Nanobody edits against a JAB domain-containing protein from Pseudomonadota

Target sequence: MNRTTIYREPETAKAPEIEIHYKTAVRPAQRPQIQNAPDVYNIMTENGEMSRNMEYKELFYALYLNQANKLLALHKIGEGTTTAAPVDVKFIMQGAIMTNAAALIVCHNHPSGSTSPSRNDKLLTEKIRQAAELFDIRLTDSVIITADNYFSFVEEGII

Starting nanobody, numbered sequentially along the chain: QVQLVESGGGSVQAGGSLRLSCAASGVSLSNSLAGWFRQAPGKQREFVAAIDMSGGNTYYADSVKGRFTITRDNAKNTMYLQMDSLKPEDTAVYYCNALVFYSPTDFSGYWGQGTQVTVSS

Structure prediction before any mutation:
């Protein structure tokens, strides 16, 4: 059974009505297994919103995993209309705990086509790793994607 | 100066109950994702329970679910762990922690000094 929680901005500025949403795979036995950055790339390029926006704006996602590296949920954290999409680390951590995640991966795209991480990308990744570690949740990778390629922080020895 | 101070630990026989407290000063627990961890001798520290900023969502390790209850009293700036139906396997030093957010990406993590819980057969 597909479990879906839908995020919507409140019609008015009523902050208490904002809900955290995420999507899971169809069933636990059919959840995608994510073992490396190419798996992340395939998942995200099949995501309709990411595919439609790959070259137009930054989207930032968290992927929550169980101990067997099966995808528990794909969680849109933010999107940018500027050089820096706002990413709320609190939101990532609450999603990880709500899904009972053992690990998480973060992924965002660079519309420019450059896979090079910015200084802000590196700083944010380290902040997420530190927050996750406080709750014994491992940040297993941070992946930057473009239409043609990806950059894995783990593959490049950055984390 | 931020401090987290645990209290309420002690010795109890199996089947008994204890209530741990974590009093915070220098920060507000209502701006934090807070929880309890424990560490038995020779083992890695492990997650026990957490409570979100709103206080409406609580999370538990499978080993304690149904026996332990985490709560928070914002007026006293104190977090609690009610531990019922205690087992010898619950023997550990219990630590509170808090991930305190000042902005979406400006946060700090804090640990208490720990309080010993001993459960005898």
């Amino acid at each position: 059974m597909n479990r879906t929680t839908i995020y919507r901005e409140p019609e008015t500025a009523k902050a208490p009505e904002i809900e955290i949403h995420y999507k899971t795979a169809v069933r636990p036995a059919q959840r995608p297994q994510i073992q490396n950055a190419p798996d992340v790339y395939n998942i995200m390029t099949e995501n309709g919103e990411m595919s439609r926006n790959m070259e137009y704006k930054e989207l930032f996602y968290a992927l929550y995993l169980n101990q067997a590296n099966k995808l528990l949920a794909l969680h849109k954290i933010g999107e940018g209309t500027t050089t820096a999409a706002p990413v709320d680390v609190k939101f990532i951590m609450q999603g990880a705990i709500m899904t009972n995640a053992a690990a998480l991966i973060v992924c965002h795209n660079h519309p420019s086509g450059s896979t090079s991480p910015s200084r802000n990308d590196k700083l944010l990744t380290e902040k997420i790793r530190q927050a996750a570690e406080l709750f014994d949740i491992r940040l297993t990778d941070s992946v930057i994607i473009t239409a043609d390629n990806y950059f894995s922080f783990v593959e490049e020895g950055i984390i | 100066q931020v401090q987290l101070v645990e209290s309420g630990g002690g010795s109890v026989q199996a089947g008994g109950s204890l209530r741990l407290s974590c009093a915070a000063s220098g920060v507000s627990l209502s701006n934090s994702l807070a929880g309890w961890f424990r560490q038995a001798p020779g083992k890695q520290r492990e997650f026990v329970a957490a409570i979100d900023m709103s206080g409406g969502n609580t999370y538990y390790a499978d080993s304690v679910k149904g026996r332990f209850t985490i709560t928070r009293d914002n007026a006293k700036n104190t977090m609690y762990l009610q531990m019922d139906s205690l087992k010898p396997e619950d023997t550990a030093v219990y630590y509170c922690n808090a991930l305190v957010f000042y902005s979406p990406t400006d946060f700090s993590g804090y640990w208490g000094q720990g309080t010993q819980v001993t459960v005898s057969s």

All structures and effects on binding described here were computed by structure prediction and are plausible estimates, not measurements.

Round 1. The edit L33W replaced a CDR1 leucine that lay against the target's M93, I97 and F135. The calculation strongly disfavored it, and the starting design remained the baseline. The variant could not be placed reliably on the target, probably because tryptophan was too bulky for this hydrophobic site.

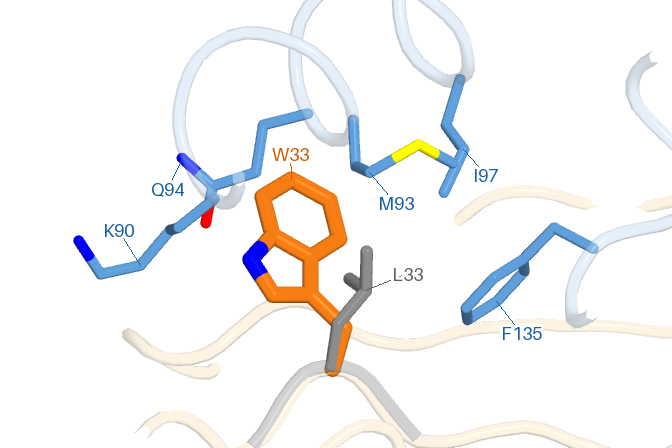
L33W overlaid on the baseline pose, with the old side chain in gray, the new one in orange, and target K90, M93, Q94, I97 and F135 in blue. These views use one predicted model apiece and draw its polar contacts as dashes; the text follows the consensus of the predictions, so the two can differ.

Round 2. L33I exchanged the same leucine, beside target M93, I97 and F135, for its isomer. Predicted affinity was higher, and the variant became the baseline. I33 met target K90, Q94 and F135, while framework R45 gained a salt bridge to target D136. Branching closer to the backbone may have seated the nanobody better without adding volume.

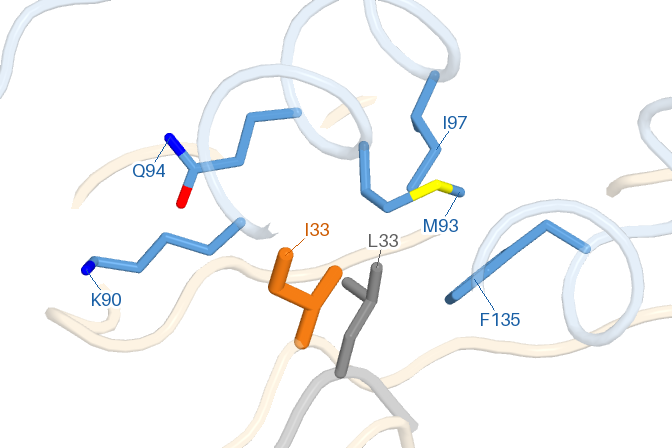
L33I with target K90, M93, Q94, I97 and F135.

Round 3. I33L restored the leucine where isoleucine had touched target K90, Q94 and F135, and F107V shrank a CDR3 residue resting on target V89, K127 and A131. The pair gave a large predicted loss and was discarded. No dependable pose emerged. Because the variant differed from the starting design only at position 107, suspicion fell on the loss of the aromatic ring.

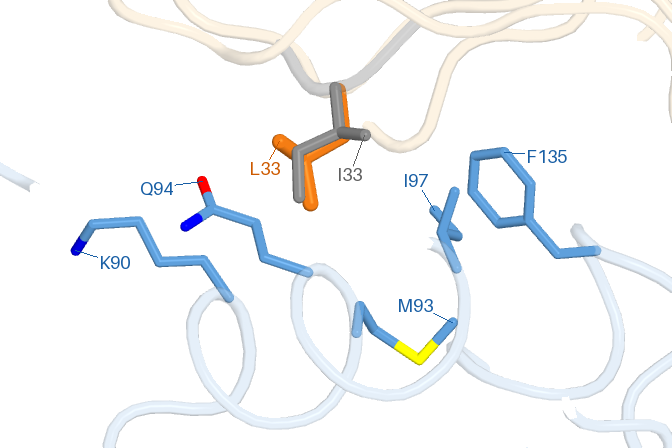
I33L overlaid on the baseline pose, with target K90, M93, Q94, I97 and F135.

Round 4. F101L altered a CDR3 phenylalanine in contact with target V89 and K90. Predicted affinity was much lower, so F101 stayed. The binding mode became uncertain, suggesting that a hydrophobic side chain alone was insufficient and that the ring's size or flat face mattered.

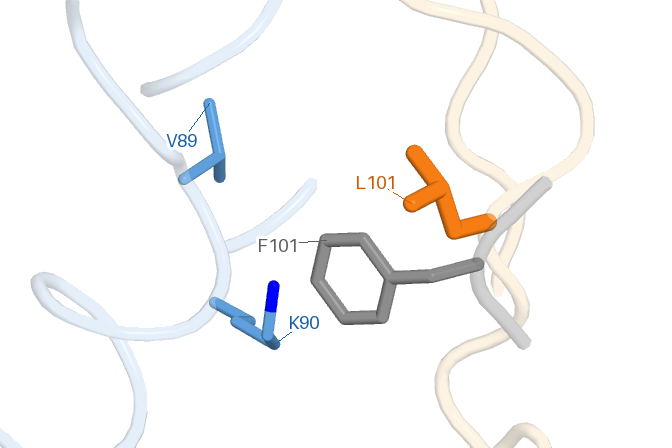
F101L overlaid on the baseline pose, with target V89 and K90.

Round 5. N57T changed a CDR2 asparagine that only grazed target Y7. It was disfavored by the calculation and set aside. T57 brushed target E9 instead, and the nanobody's N97 lost a hydrogen bond to the backbone of target L134. That loss may have contributed, although the contacts did not explain how so peripheral an edit caused it.

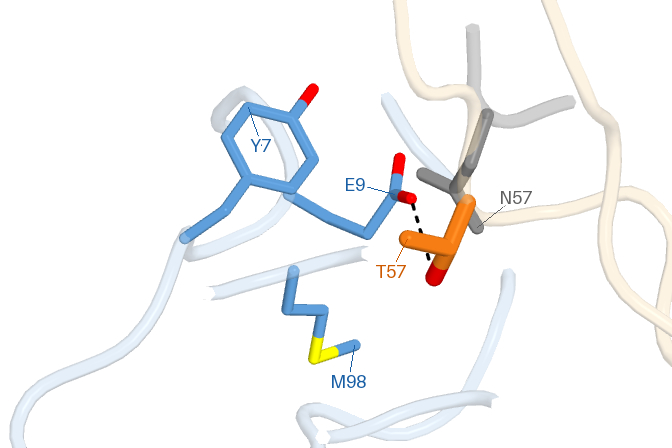
N57T with target Y7, E9 and M98.

Round 6. N97V and F107R were made together in CDR3. N97 had hydrogen-bonded to the target's L134 backbone and touched F135, while F107 had covered target V89, K127 and A131. A large predicted loss left the baseline unchanged, and the complex could not be modelled with confidence. Valine has no side-chain hydrogen-bonding group, and arginine would bring positive charge near target K127, so either edit could have been responsible.

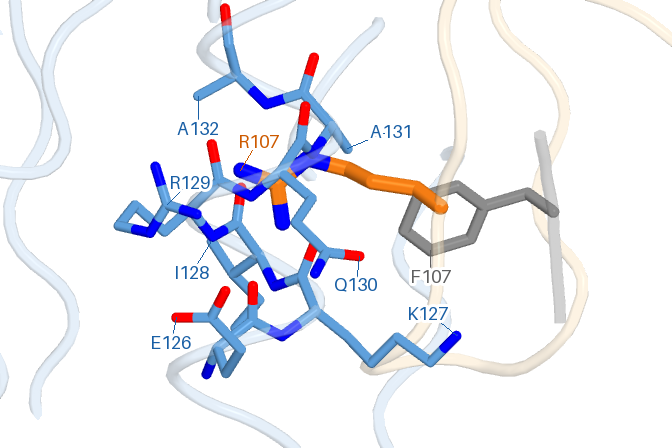
F107R overlaid on the baseline pose, with target residues E126 to A132.

Round 7. P104V replaced a CDR3 proline that sat against target D88 and shared a backbone-to-backbone hydrogen bond with target V89. The calculation disfavored it heavily, and it was dropped. No reliable placement was found. Valine, which branches next to the backbone, may have disturbed the loop shape needed for that bond.

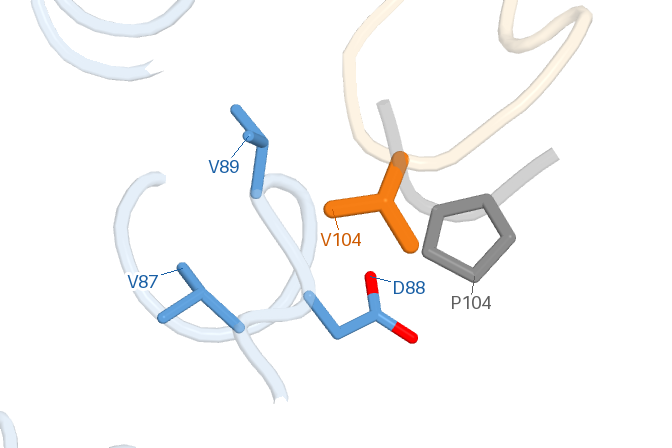
P104V overlaid on the baseline pose, with target V87, D88 and V89.

Round 8. Y102E and P104K were combined in CDR3. Y102 had made no lasting contact with the target, whereas P104 had touched target D88 and bonded to the backbone of V89. The result was a predicted gain, and both edits entered the baseline. E102 also stayed clear of the target, and K104 kept the proline's contacts, so the backbone bond did not require proline. The nanobody's D106 gained a salt bridge to target K127, while I33 lost touch with target Q94. The new bridge, or lysine's charge near acidic D88, may have helped, but neither edit could be credited separately.

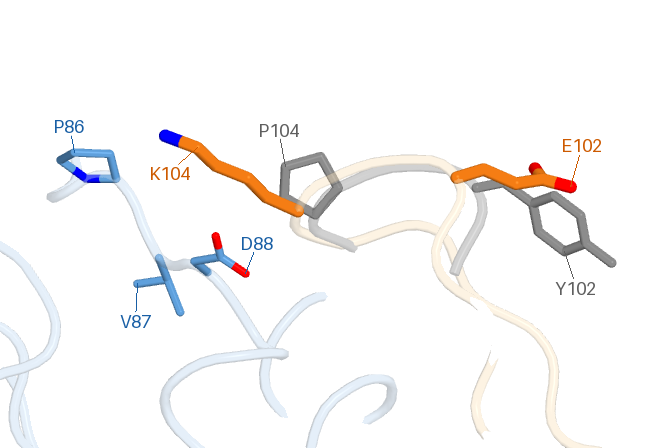
P104K and Y102E with target P86, V87 and D88.

Round 9. D106Q neutralized the CDR3 aspartate paired with target K127. Predicted affinity fell sharply, and the aspartate was retained. Q106 made no persistent contact, and a new contact between the nanobody's D52 and target Q94 did not compensate. The charge pair therefore seemed important, with a neutral amide a poor substitute.

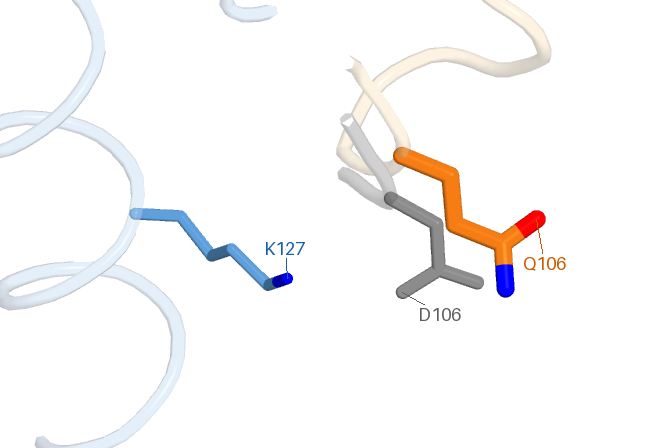
D106Q with target K127.

Round 10. M53W enlarged a CDR2 methionine that leaned on target K90. The calculation favored it, and it was carried into the baseline. W53 itself had no stable target contact, but K90 gained a hydrogen bond from the nanobody's N31 and a salt bridge from D52, and I33 reached target M93. The benefit was probably indirect, perhaps because the lysine became accessible to polar partners.

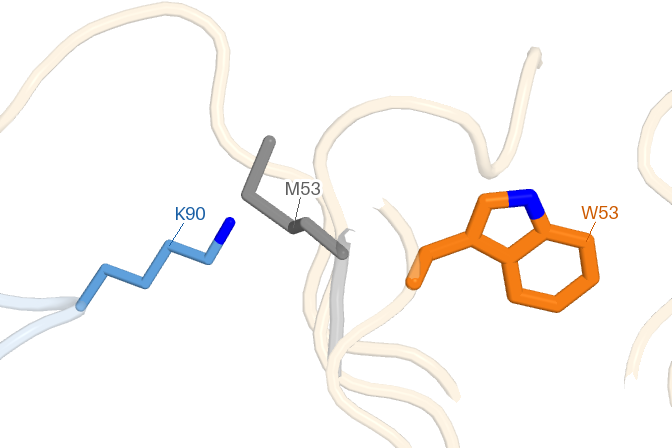
M53W with target K90.

Round 11. S32W placed tryptophan at a CDR1 serine that had made only glancing contact with target K90. It brought a large predicted loss and was not kept. The pose was left unresolved. The serine's slight contact did not explain this, though the large ring may have distorted CDR1 between N31 and I33.

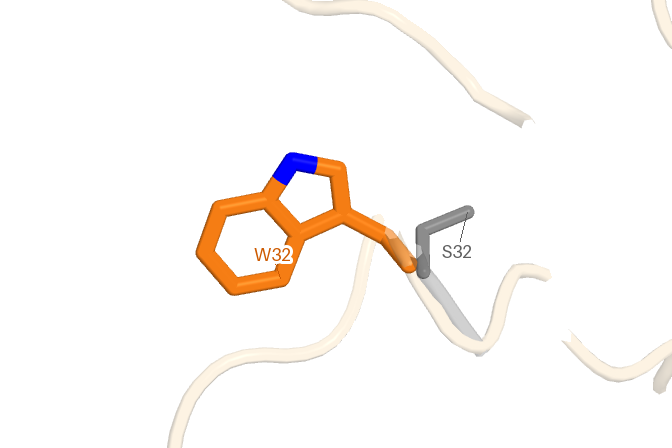
S32W overlaid on the baseline pose, with no target residue close enough to be drawn.

Round 12. I33W was paired with A50M in CDR2. I33 had lain against target K90, M93 and F135, and A50 had just reached target I97 and F135. Predicted affinity was far lower, and the baseline stood. No trustworthy pose was obtained. Both edits added bulk near F135, making crowding a likely cause, and round 1 suggested that W33 could have sufficed.

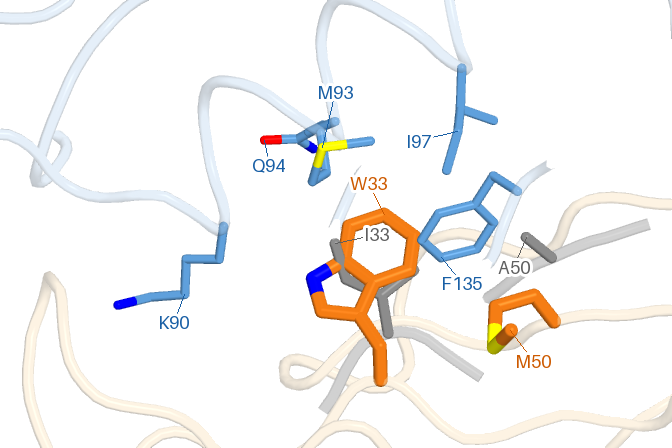
I33W and A50M with target K90, M93, Q94, I97 and F135.

Round 13. A98T and K104Y changed a CDR3 alanine that skimmed target L134 and the lysine that touched target D88 and bonded to the V89 backbone. The pair was strongly disfavored by the calculation and abandoned. The nanobody shifted, T98 had no regular contact, and Y104 still met D88 but lacked the backbone bond. Its N31 and D52 also released target K90, and F37 left target D136. A reshaped CDR3 was a plausible cause, attributable to either edit.

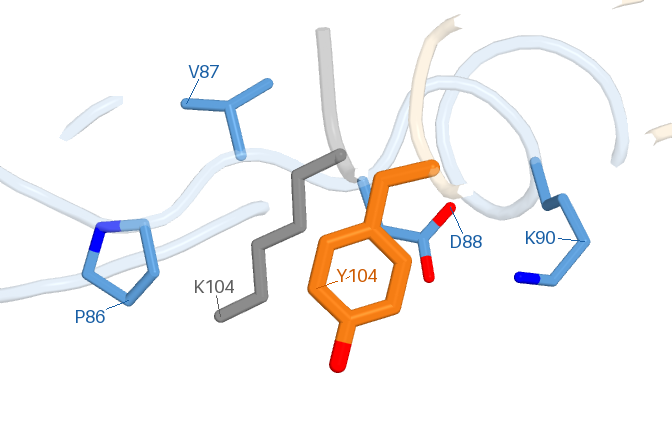
K104Y with target P86, V87, D88 and K90.

Round 14. F107V was made alone, at a ring that now spanned target V89, K127, Q130 and A131. The predicted loss was large, so the phenylalanine stayed. V107 reached only A131. Valine was apparently too short to bridge the target's helical surfaces around V89 and K127, which supported the reading of round 3.

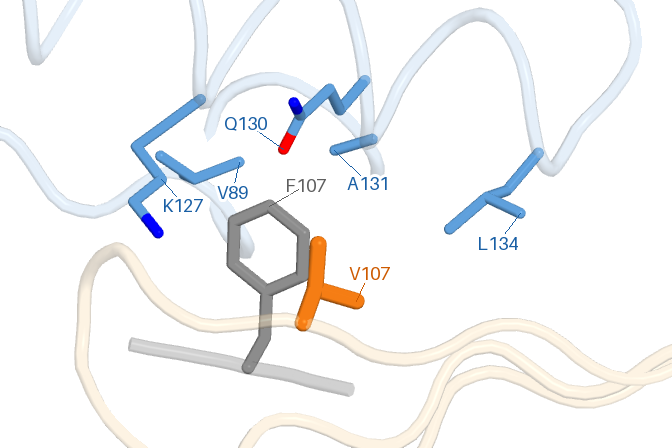
F107V with target V89, K127, Q130, A131 and L134.

Round 15. F101S put a small polar residue in place of the ring lying on target V89 and K90. Predicted affinity was much lower, and the baseline was kept. S101 did not hold onto the target, and the nanobody's N31 and D52 lost their bonds to K90. W53 settled against target K90, F91 and Q94, but this seemingly could not replace the ring's nonpolar coverage.

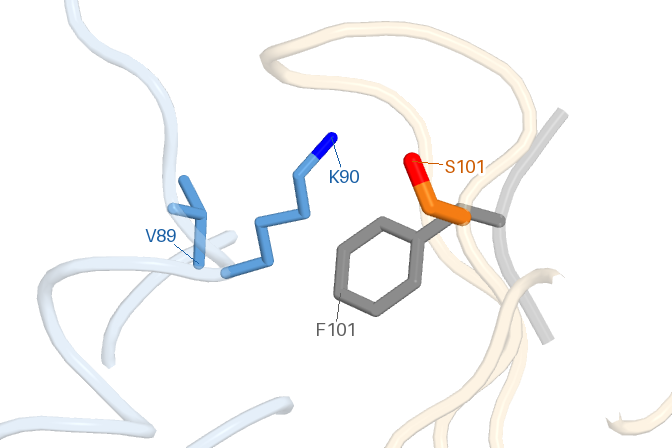
F101S with target V89 and K90.

Round 16. F101P and F107E replaced both CDR3 rings, the first on target V89 and K90 and the second on V89, K127, Q130 and A131. The calculation strongly disfavored the combination, which was discarded. It yielded no credible pose. Glutamate might in principle pair with K127, but removing both rings probably exposed V89, and proline may also have bent the loop. The individual effects were not separable.

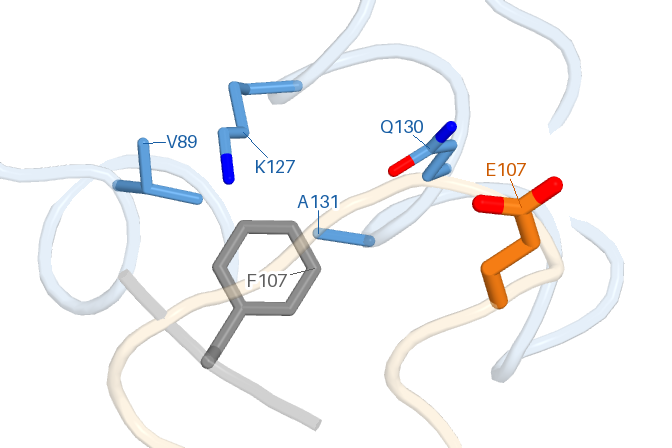
F107E overlaid on the baseline pose, with target V89, K127, Q130 and A131.

Round 17. G56L added a side chain at a CDR2 glycine with no consistent target contact. Predicted affinity was essentially unchanged, and the edit was not adopted. L56 likewise stayed off the target. The nanobody's F47 gained contact with target I97, and W53 with K90 and F91, while N31, I33 and D52 all lost K90. These changes may have balanced, implying that the polar bonds to K90 were replaceable.

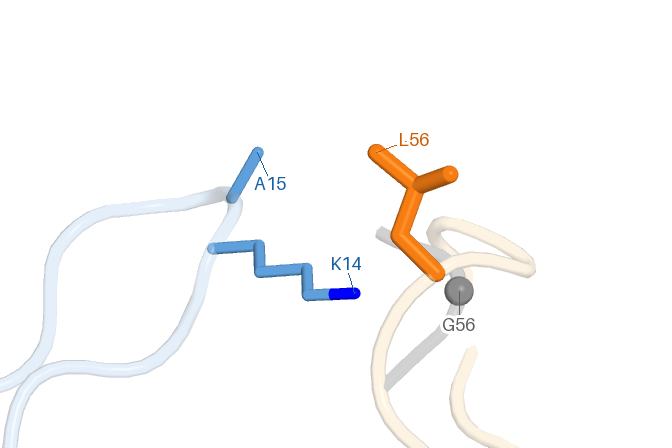
G56L with target K14 and A15.

Round 18. Y59V shortened a CDR2 tyrosine lying across target I97 and M98, and F101Q made the residue on target V89 and K90 polar. Together they produced a large predicted loss, and neither was retained. The nanobody had no well-defined position on the target. Earlier results at position 101 suggested that F101Q could account for this, leaving the cost of Y59V unknown.

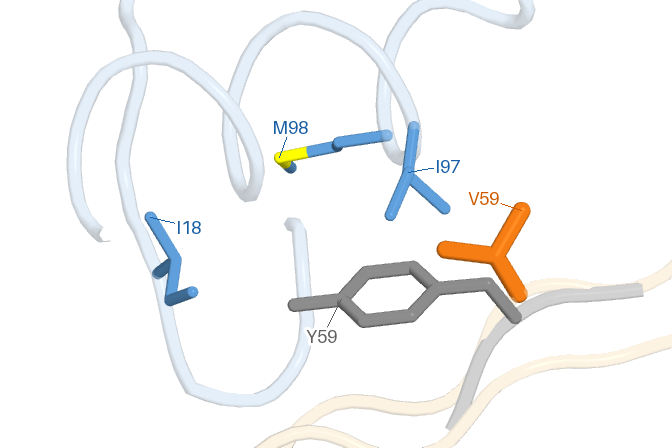
Y59V overlaid on the baseline pose, with target I18, I97 and M98.

The best design was the baseline from round 10, carrying L33I, M53W, Y102E and P104K. Its predicted affinity was much higher than that of the starting design, and its interface was modelled with confidence.

Final sequence: QVQLVESGGGSVQAGGSLRLSCAASGVSLSNSIAGWFRQAPGKQREFVAAIDWSGGNTYYADSVKGRFTITRDNAKNTMYLQMDSLKPEDTAVYYCNALVFESKTDFSGYWGQGTQVTVSS

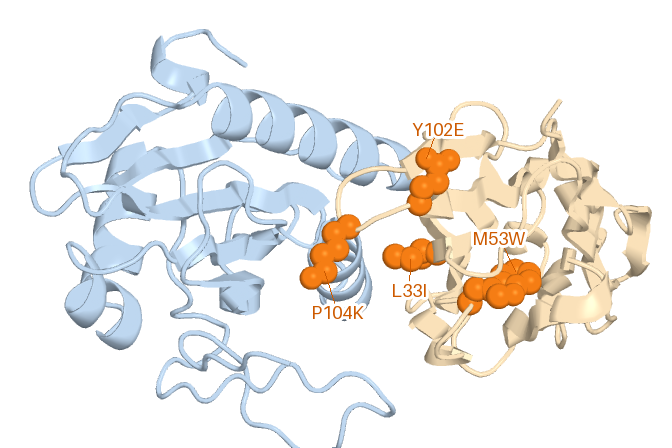
The final complex, with the target in pale blue, the nanobody in pale orange and the side chains that differ from the start as orange spheres.

Overall, the predictions favored close nonpolar coverage of the target's helical surface. The nanobody's F101 covered V89 and K90, and its F107 extended from V89 to K127, Q130 and A131, with no tested replacement tolerated at either position. At position 33, facing target K90, M93 and F135, isoleucine was preferred to leucine. The nanobody's F37, L99 and W111 enclosed the target's L134 and F135 patch, and Y59 covered target I97 and M98, although none of these was tested alone.

Around this core, the predictions favored complementary polar groups, most clearly the nanobody's D106 opposite target K127. The final model also paired R45 with target D136, N97 with the target's L134 backbone, and N31 and D52 with target K90, with D52 bonding to Q94 as well. Tryptophan at position 53 appeared to help indirectly, and proline or lysine at 104 preserved the backbone bond to target V89. The changes to avoid, on these predictions, were removing either CDR3 phenylalanine, neutralizing D106, placing tryptophan at 32 or 33, and introducing threonine at 57 or valine at 104.